Designing a minibinder against a bacterial isochorismatase

Our target is an isochorismatase from Enterobacterales, a protein involved in making the iron-scavenging molecules called siderophores. The site we are looking at is a mostly helical surface with an adjoining loop, and it mixes hydrophobic, polar and charged side chains.

Here is the target sequence, which may be a single domain of the protein: MDRHAEVSVFKAEELKSQLLEKFGMSDAEFDEHENLFDYGLDSVDVMALIGQLQTRGVQVSFVDMVREPTFGAWRKLIDAPH

And here is our starting binder, a helical miniprotein of 77 residues: SRDEKIAAIVRKILKEKADELREKLKKYPDLTDEQKIMAGGVFILKALLAEGLITSPKTTDRLIGRLVEISREVLNQ

Every structure and binding effect we discuss is inferred by computation, and none is measured. Each variant is made from the best design so far, which we call the template, and is compared with it.

1. We begin with A39I, in the binder's second helix, and the variant ranks far lower than the starting design. Binder Ala39 only grazes Ser43, Val44 and Met47 of the target. With isoleucine there, the binder cannot be placed on the target with any confidence. Alanine offers just a methyl group, so a reasonable inference is that the larger, branched side chain does not fit. The starting design remains the template.

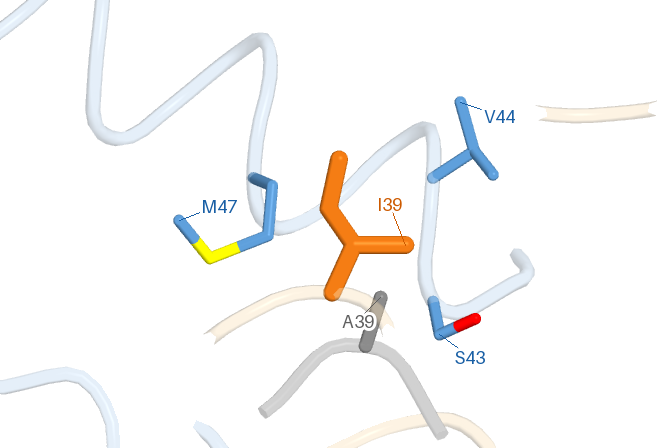
Mutation A39I, with the old side chain in gray, the new one in orange, and target Ser43, Val44 and Met47 in blue. The close-ups each come from a single predicted structure, whose polar contacts are dashed; the text counts only contacts that most of the models share.

2. L31F, in the loop between the binder's first and second helices, is predicted to bind better. The leucine hardly reaches target Met47, whereas the phenylalanine rests against both Met47 and Ala48. Nearby, binder Lys27 gains a salt bridge to target Asp45, and binder Tyr28 now lies against that aspartate and hydrogen-bonds to it. Aromatic rings pair well with methionine, and this one may seat the loop so that its neighbors can engage too. We carry Phe31 forward.

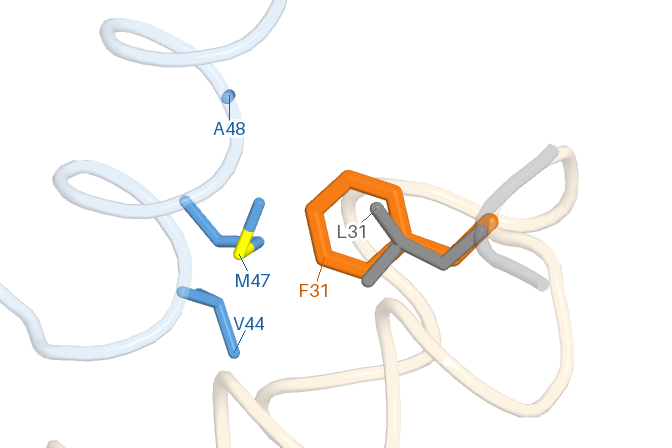
Mutation L31F, shown with target Val44, Met47 and Ala48.

3. Now A39I is made on the template containing Phe31, and it ranks far worse. Here binder Ala39 sits snugly against target Val44 and Met47. Isoleucine keeps those partners and adds Ser43, but the binder's first helix pays for it: Lys24 no longer lies against target Asp42, Leu25 leaves target Val44, and Lys27 loses its salt bridge to target Asp45. The extra bulk seems to act as a wedge, gaining contact locally while prying away another part of the interface.

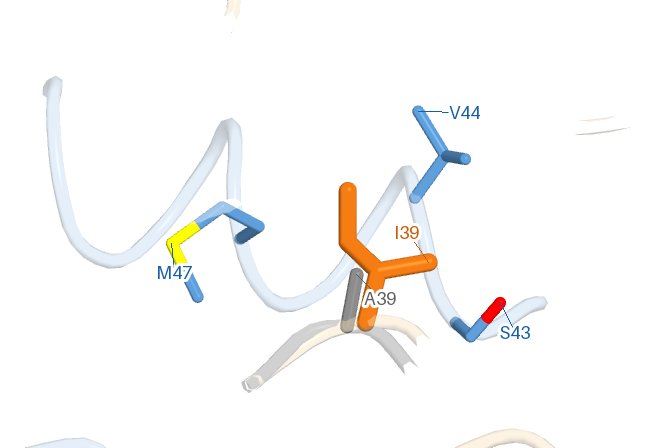
Mutation A39I, shown with target Ser43, Val44 and Met47.

4. With V42Y, in the second helix, we get a poorer predicted binder. Binder Val42 nestles among target Phe37, Ser43, Val46, Phe62 and Val66, and tyrosine retains only Phe62 and Val66. The whole binder shifts. It picks up backbone hydrogen bonds to target Ser43, but its Lys27 and Tyr28 let go of target Asp45. This largely hydrophobic hollow appears to suit a compact side chain better than a long ring with a polar tip, and Val42 stays.

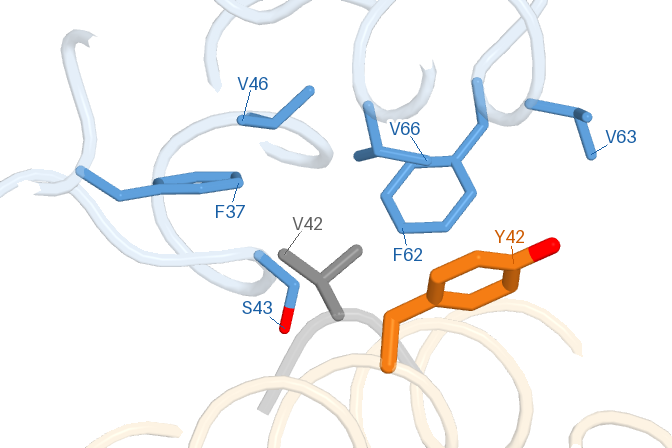
Mutation V42Y among target Phe37, Ser43, Val46, Phe62, Val63 and Val66.

5. Back in the binder's loop, F31I is expected to give a much weaker binder. Phe31 covers target Met47 and Ala48, while the isoleucine variant yields no reliable arrangement of the complex. We have now seen leucine, phenylalanine and isoleucine here, and all are hydrophobic, so shape probably makes the difference. Isoleucine lacks the ring's reach and, unlike leucine, branches right beside the backbone, which may disturb the loop. We keep Phe31.

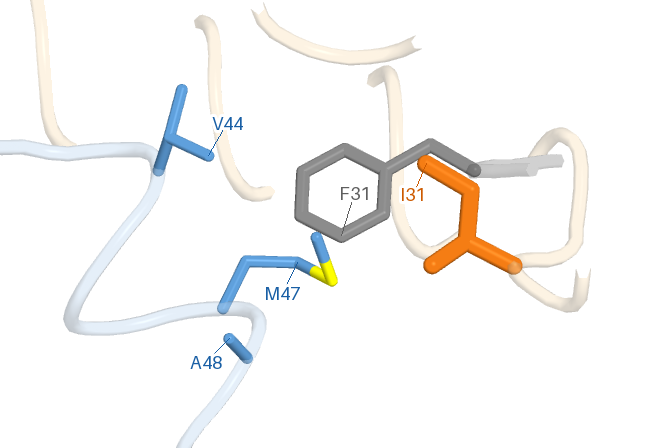
Mutation F31I beside target Val44, Met47 and Ala48.

6. Next is A39R, in the second helix, which ranks far lower than the template. Binder Ala39 fits against target Val44 and Met47, but the arginine variant's placement is too uncertain for us to read new contacts. Arginine is long and charged, an awkward match for a tight hydrophobic spot. Since uncharged isoleucine also fares badly, size is the simplest shared explanation.

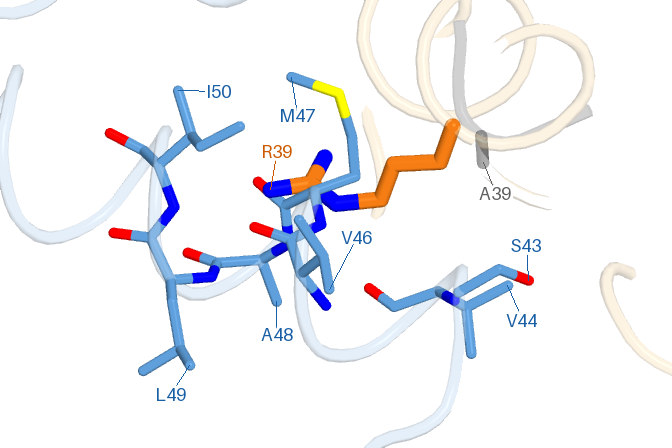
The A39R variant laid onto the earlier design's pose, with target residues including Ser43, Val44, Val46 and Met47.

7. Farther along the second helix, L49Q ranks higher. Binder Leu49 leans on target Phe37. Glutamine preserves that contact and adds a hydrogen bond to target Asn35. This spot seems to suit a side chain with a short hydrocarbon stem and a polar tip. Contacts also rearrange elsewhere: binder Leu45 meets target Val66, and binder Pro57 and Thr60 meet target Arg67. In exchange, binder Lys58 leaves target Glu68, binder Asp61 leaves target Val63, and binder Thr59 loses a backbone hydrogen bond with Arg67. The bond to Asn35 may therefore be only part of the story. Gln49 joins Phe31 in the template.

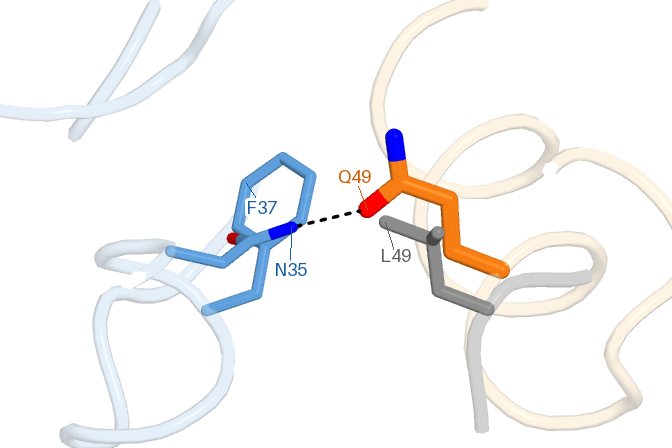
Mutation L49Q, shown with target Asn35 and Phe37.

8. One helical turn back, K46L is predicted to bind worse. Binder Lys46 lies along target Phe37 and hydrogen-bonds to the backbone of target Leu41. Leucine touches Phe37 and Ser43, but its side chain cannot donate that bond. Binder Gln49 also loses its bond to target Asn35, and binder Val42 and Leu45 lose target Val46 and Val66, respectively, although binder Lys27 gains a salt bridge to target Asp42. The lysine's amino group plausibly anchors this helix to the target's loop, and we retain it.

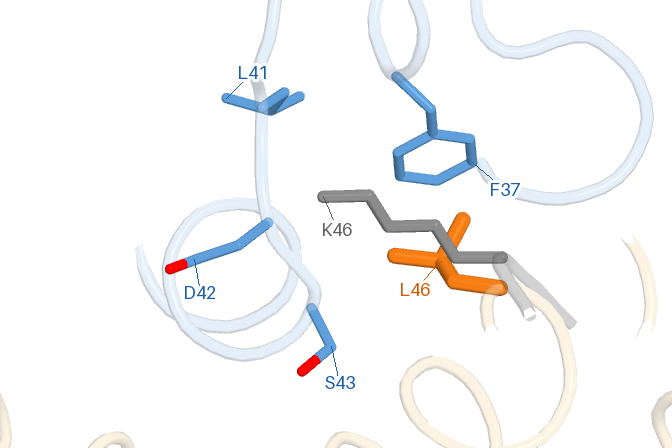
Mutation K46L near target Phe37, Leu41, Asp42 and Ser43.

9. A39I comes up again, now alongside both Phe31 and Gln49, and the variant ranks far worse. Where binder Ala39 tucks against target Val44 and Met47, isoleucine leaves us without a trustworthy model of the complex. The same outcome on three different templates suggests that the lack of room belongs to the position itself.

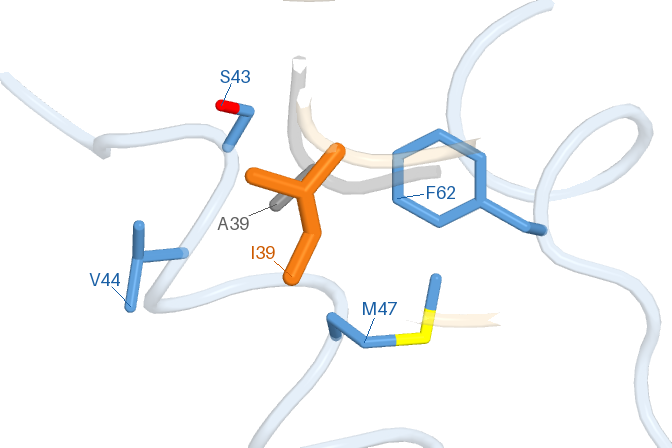
Mutation A39I, shown with target Ser43, Val44, Met47 and Phe62.

10. In the first helix, K24Y makes a poorer predicted binder. Binder Lys24 rests on target Asp42 and Val44 and forms a salt bridge with the aspartate. Tyrosine still reaches Val44, but offers Asp42 a hydrogen bond with no opposing charge. Binder Ala39 gains a backbone hydrogen bond to target Ser43, while binder Leu25 loses Val44. Binder Lys27 escapes the like charge of target Lys22 but gives up its salt bridge to target Asp45. This acidic stretch of the target appears to prefer a positive partner, and Lys24 stays.

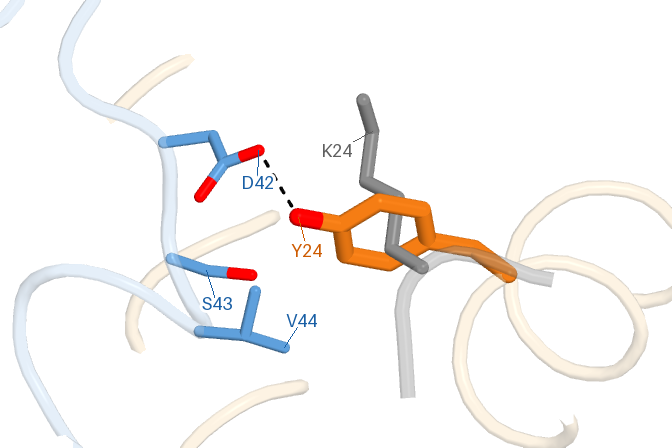
Mutation K24Y beside target Asp42, Ser43 and Val44.

11. We move to the third helix with D61A, which ranks about the same as the template. Binder Asp61 touches target Arg67 and forms a salt bridge with it. Alanine keeps the contact without the charge pairing. Salt bridges compete with water for their charged groups, and this one may bring little net benefit. The template is unchanged.

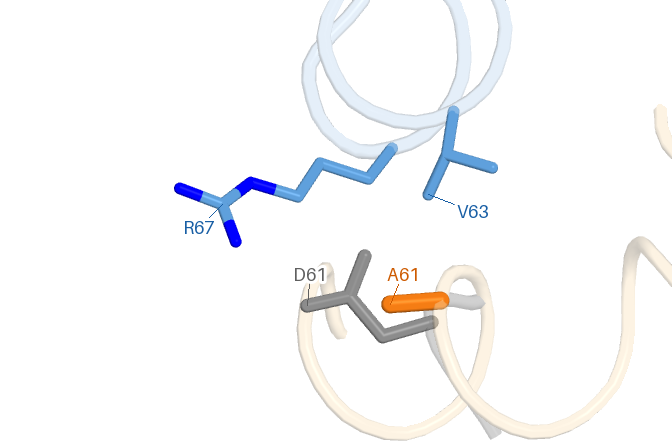
Mutation D61A, shown with target Val63 and Arg67.

12. At the same position, D61E is predicted to bind about as well as the template. Glutamate keeps the negative charge and is one carbon longer, yet it settles against target Val63 and no longer pairs with target Arg67. Two different replacements thus drop the salt bridge at no clear cost, which supports the idea that it is dispensable. With nothing gained, Asp61 remains.

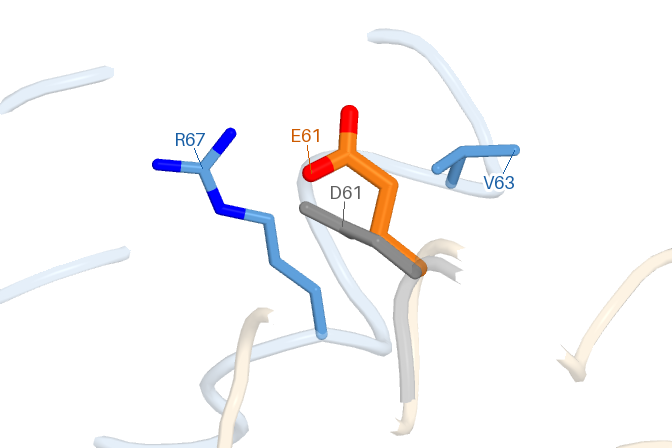
Mutation D61E, shown with target Val63 and Arg67.

13. P57E, at the start of the third helix, ranks far lower. Binder Pro57 sits against target Arg67. You might expect glutamate to pair with that arginine, but no dependable binding geometry emerges. Proline restricts the backbone and often fits well at the beginning of a helix, so it may hold this corner in shape. Without new contacts to inspect, that remains a guess. We keep the proline.

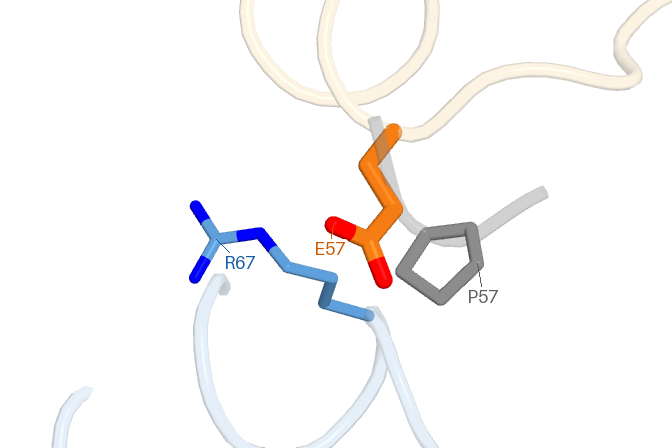
Mutation P57E next to target Arg67.

14. A turn into that helix, T60F is expected to be a much weaker binder. Binder Thr60 contacts target Arg67, and phenylalanine reaches both Arg67 and Val66. Meanwhile, binder Pro57 comes off Arg67, binder Ile64 off target Val63, and binder Gln49 off target Phe37. The ring apparently makes room for itself at the expense of the surrounding fit, and Thr60 stays.

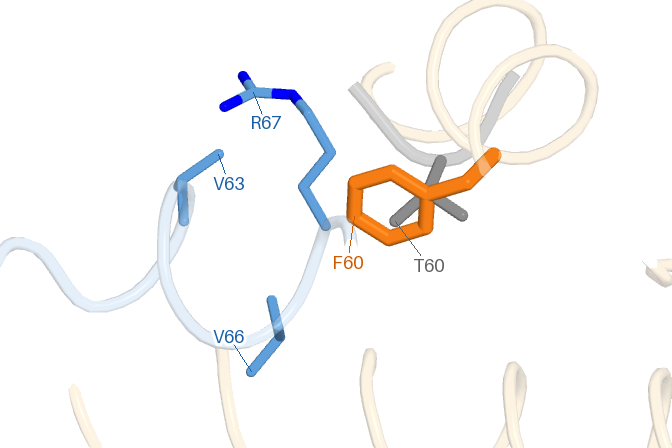
Mutation T60F near target Val63, Val66 and Arg67.

15. In the first helix, V10A ranks better. Neither valine nor alanine at this binder position makes a lasting contact with the target, so the contacts do not explain the result. Alanine favors helices more than valine does, and it might steady the fold or alter how the binder's helices fit together. Ala10 enters the template with Phe31 and Gln49.

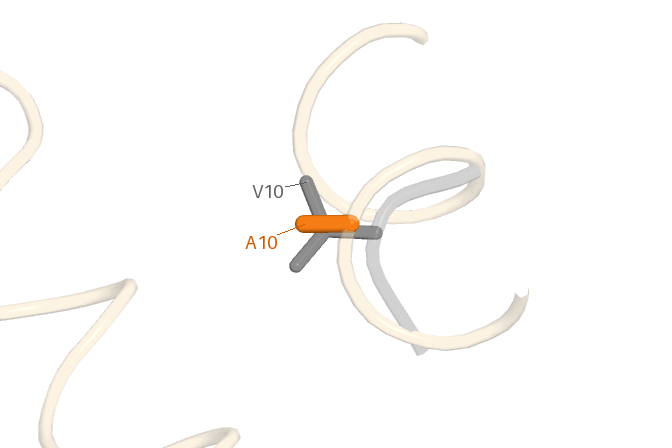
Mutation V10A, with no target residue close enough to be drawn.

16. V68S, in the third helix, is predicted to bind worse. Binder Val68 presses against target Phe62, while the smaller, polar serine only brushes the ring. Binder Phe31 gains a contact with target Val44, evidently without making up the difference. The likely cost is the loss of hydrophobic cover over Phe62, and we keep Val68.

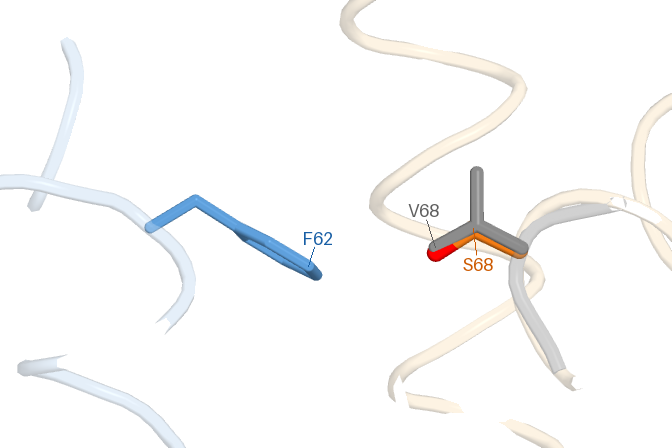
Mutation V68S beside target Phe62.

17. With I64F, in the same helix, the variant ranks far worse. Binder Ile64 spans target Phe62, Val63 and Val66, and phenylalanine holds on to Val66 alone. Binder Val68 also loses Phe62, and binder Met38 loses target Met47, although binder Gln35 now meets that methionine. Both side chains are hydrophobic, so the rigid ring is probably too bulky or too flat for this space. Ile64 stays.

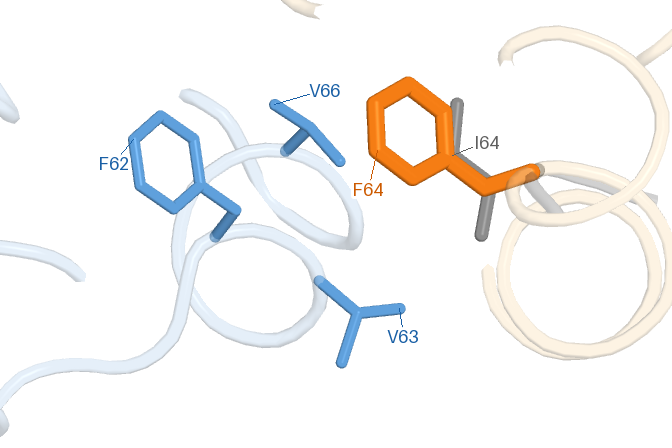
Mutation I64F among target Phe62, Val63 and Val66.

The best design overall is variant 15, which carries V10A, L31F and L49Q. It ranks far higher than the starting design, and its interface is predicted with confidence.

Here is its sequence: SRDEKIAAIARKILKEKADELREKLKKYPDFTDEQKIMAGGVFILKALQAEGLITSPKTTDRLIGRLVEISREVLNQ

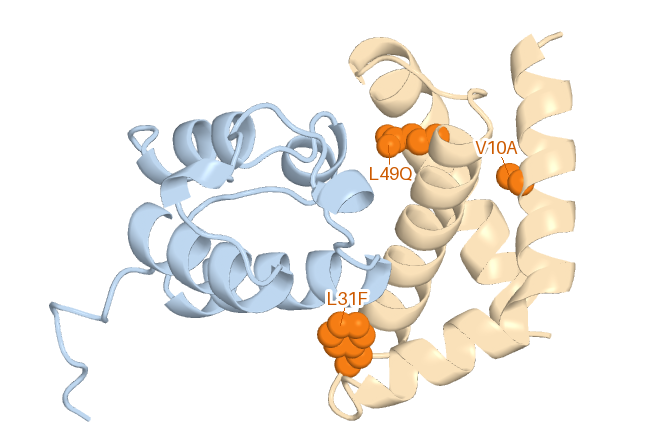
The whole final complex, with the target in pale blue, the binder in pale orange, and the side chains that differ from the start as orange spheres.

So what does this target want from a binder? The predictions favor closely fitted hydrophobic side chains over target Phe37, Val44, Met47, Phe62 and Val66. On the binder, that means a very small residue at Ala39, a compact one at Val42, aliphatic side chains at Ile64 and Val68, and an aromatic ring at Phe31. Binder Leu25, Met38 and Leu45 also line the modelled interface, though no variant tests them.

Around that center, the predictions favor polar groups with specific partners. Binder Lys24 supplies a positive charge to target Asp42, while binder Lys27 and Tyr28, both untested, engage target Asp45. Binder Lys46 and Gln49 each rest on target Phe37 while hydrogen-bonding to a nearby loop residue. Binder position 61 tolerates losing its salt bridge, and away from the interface, alanine is preferred to valine at position 10.

Above all, the predictions argue against added bulk at binder positions 39, 60 and 64, and to a lesser degree at 42. They also strongly disfavor isoleucine at 31 and glutamate in place of Pro57, and they count against giving up the lysines at 24 and 46 or the hydrophobic contact at 68. A larger side chain is favored where it adds contact while leaving the rest of the interface seated.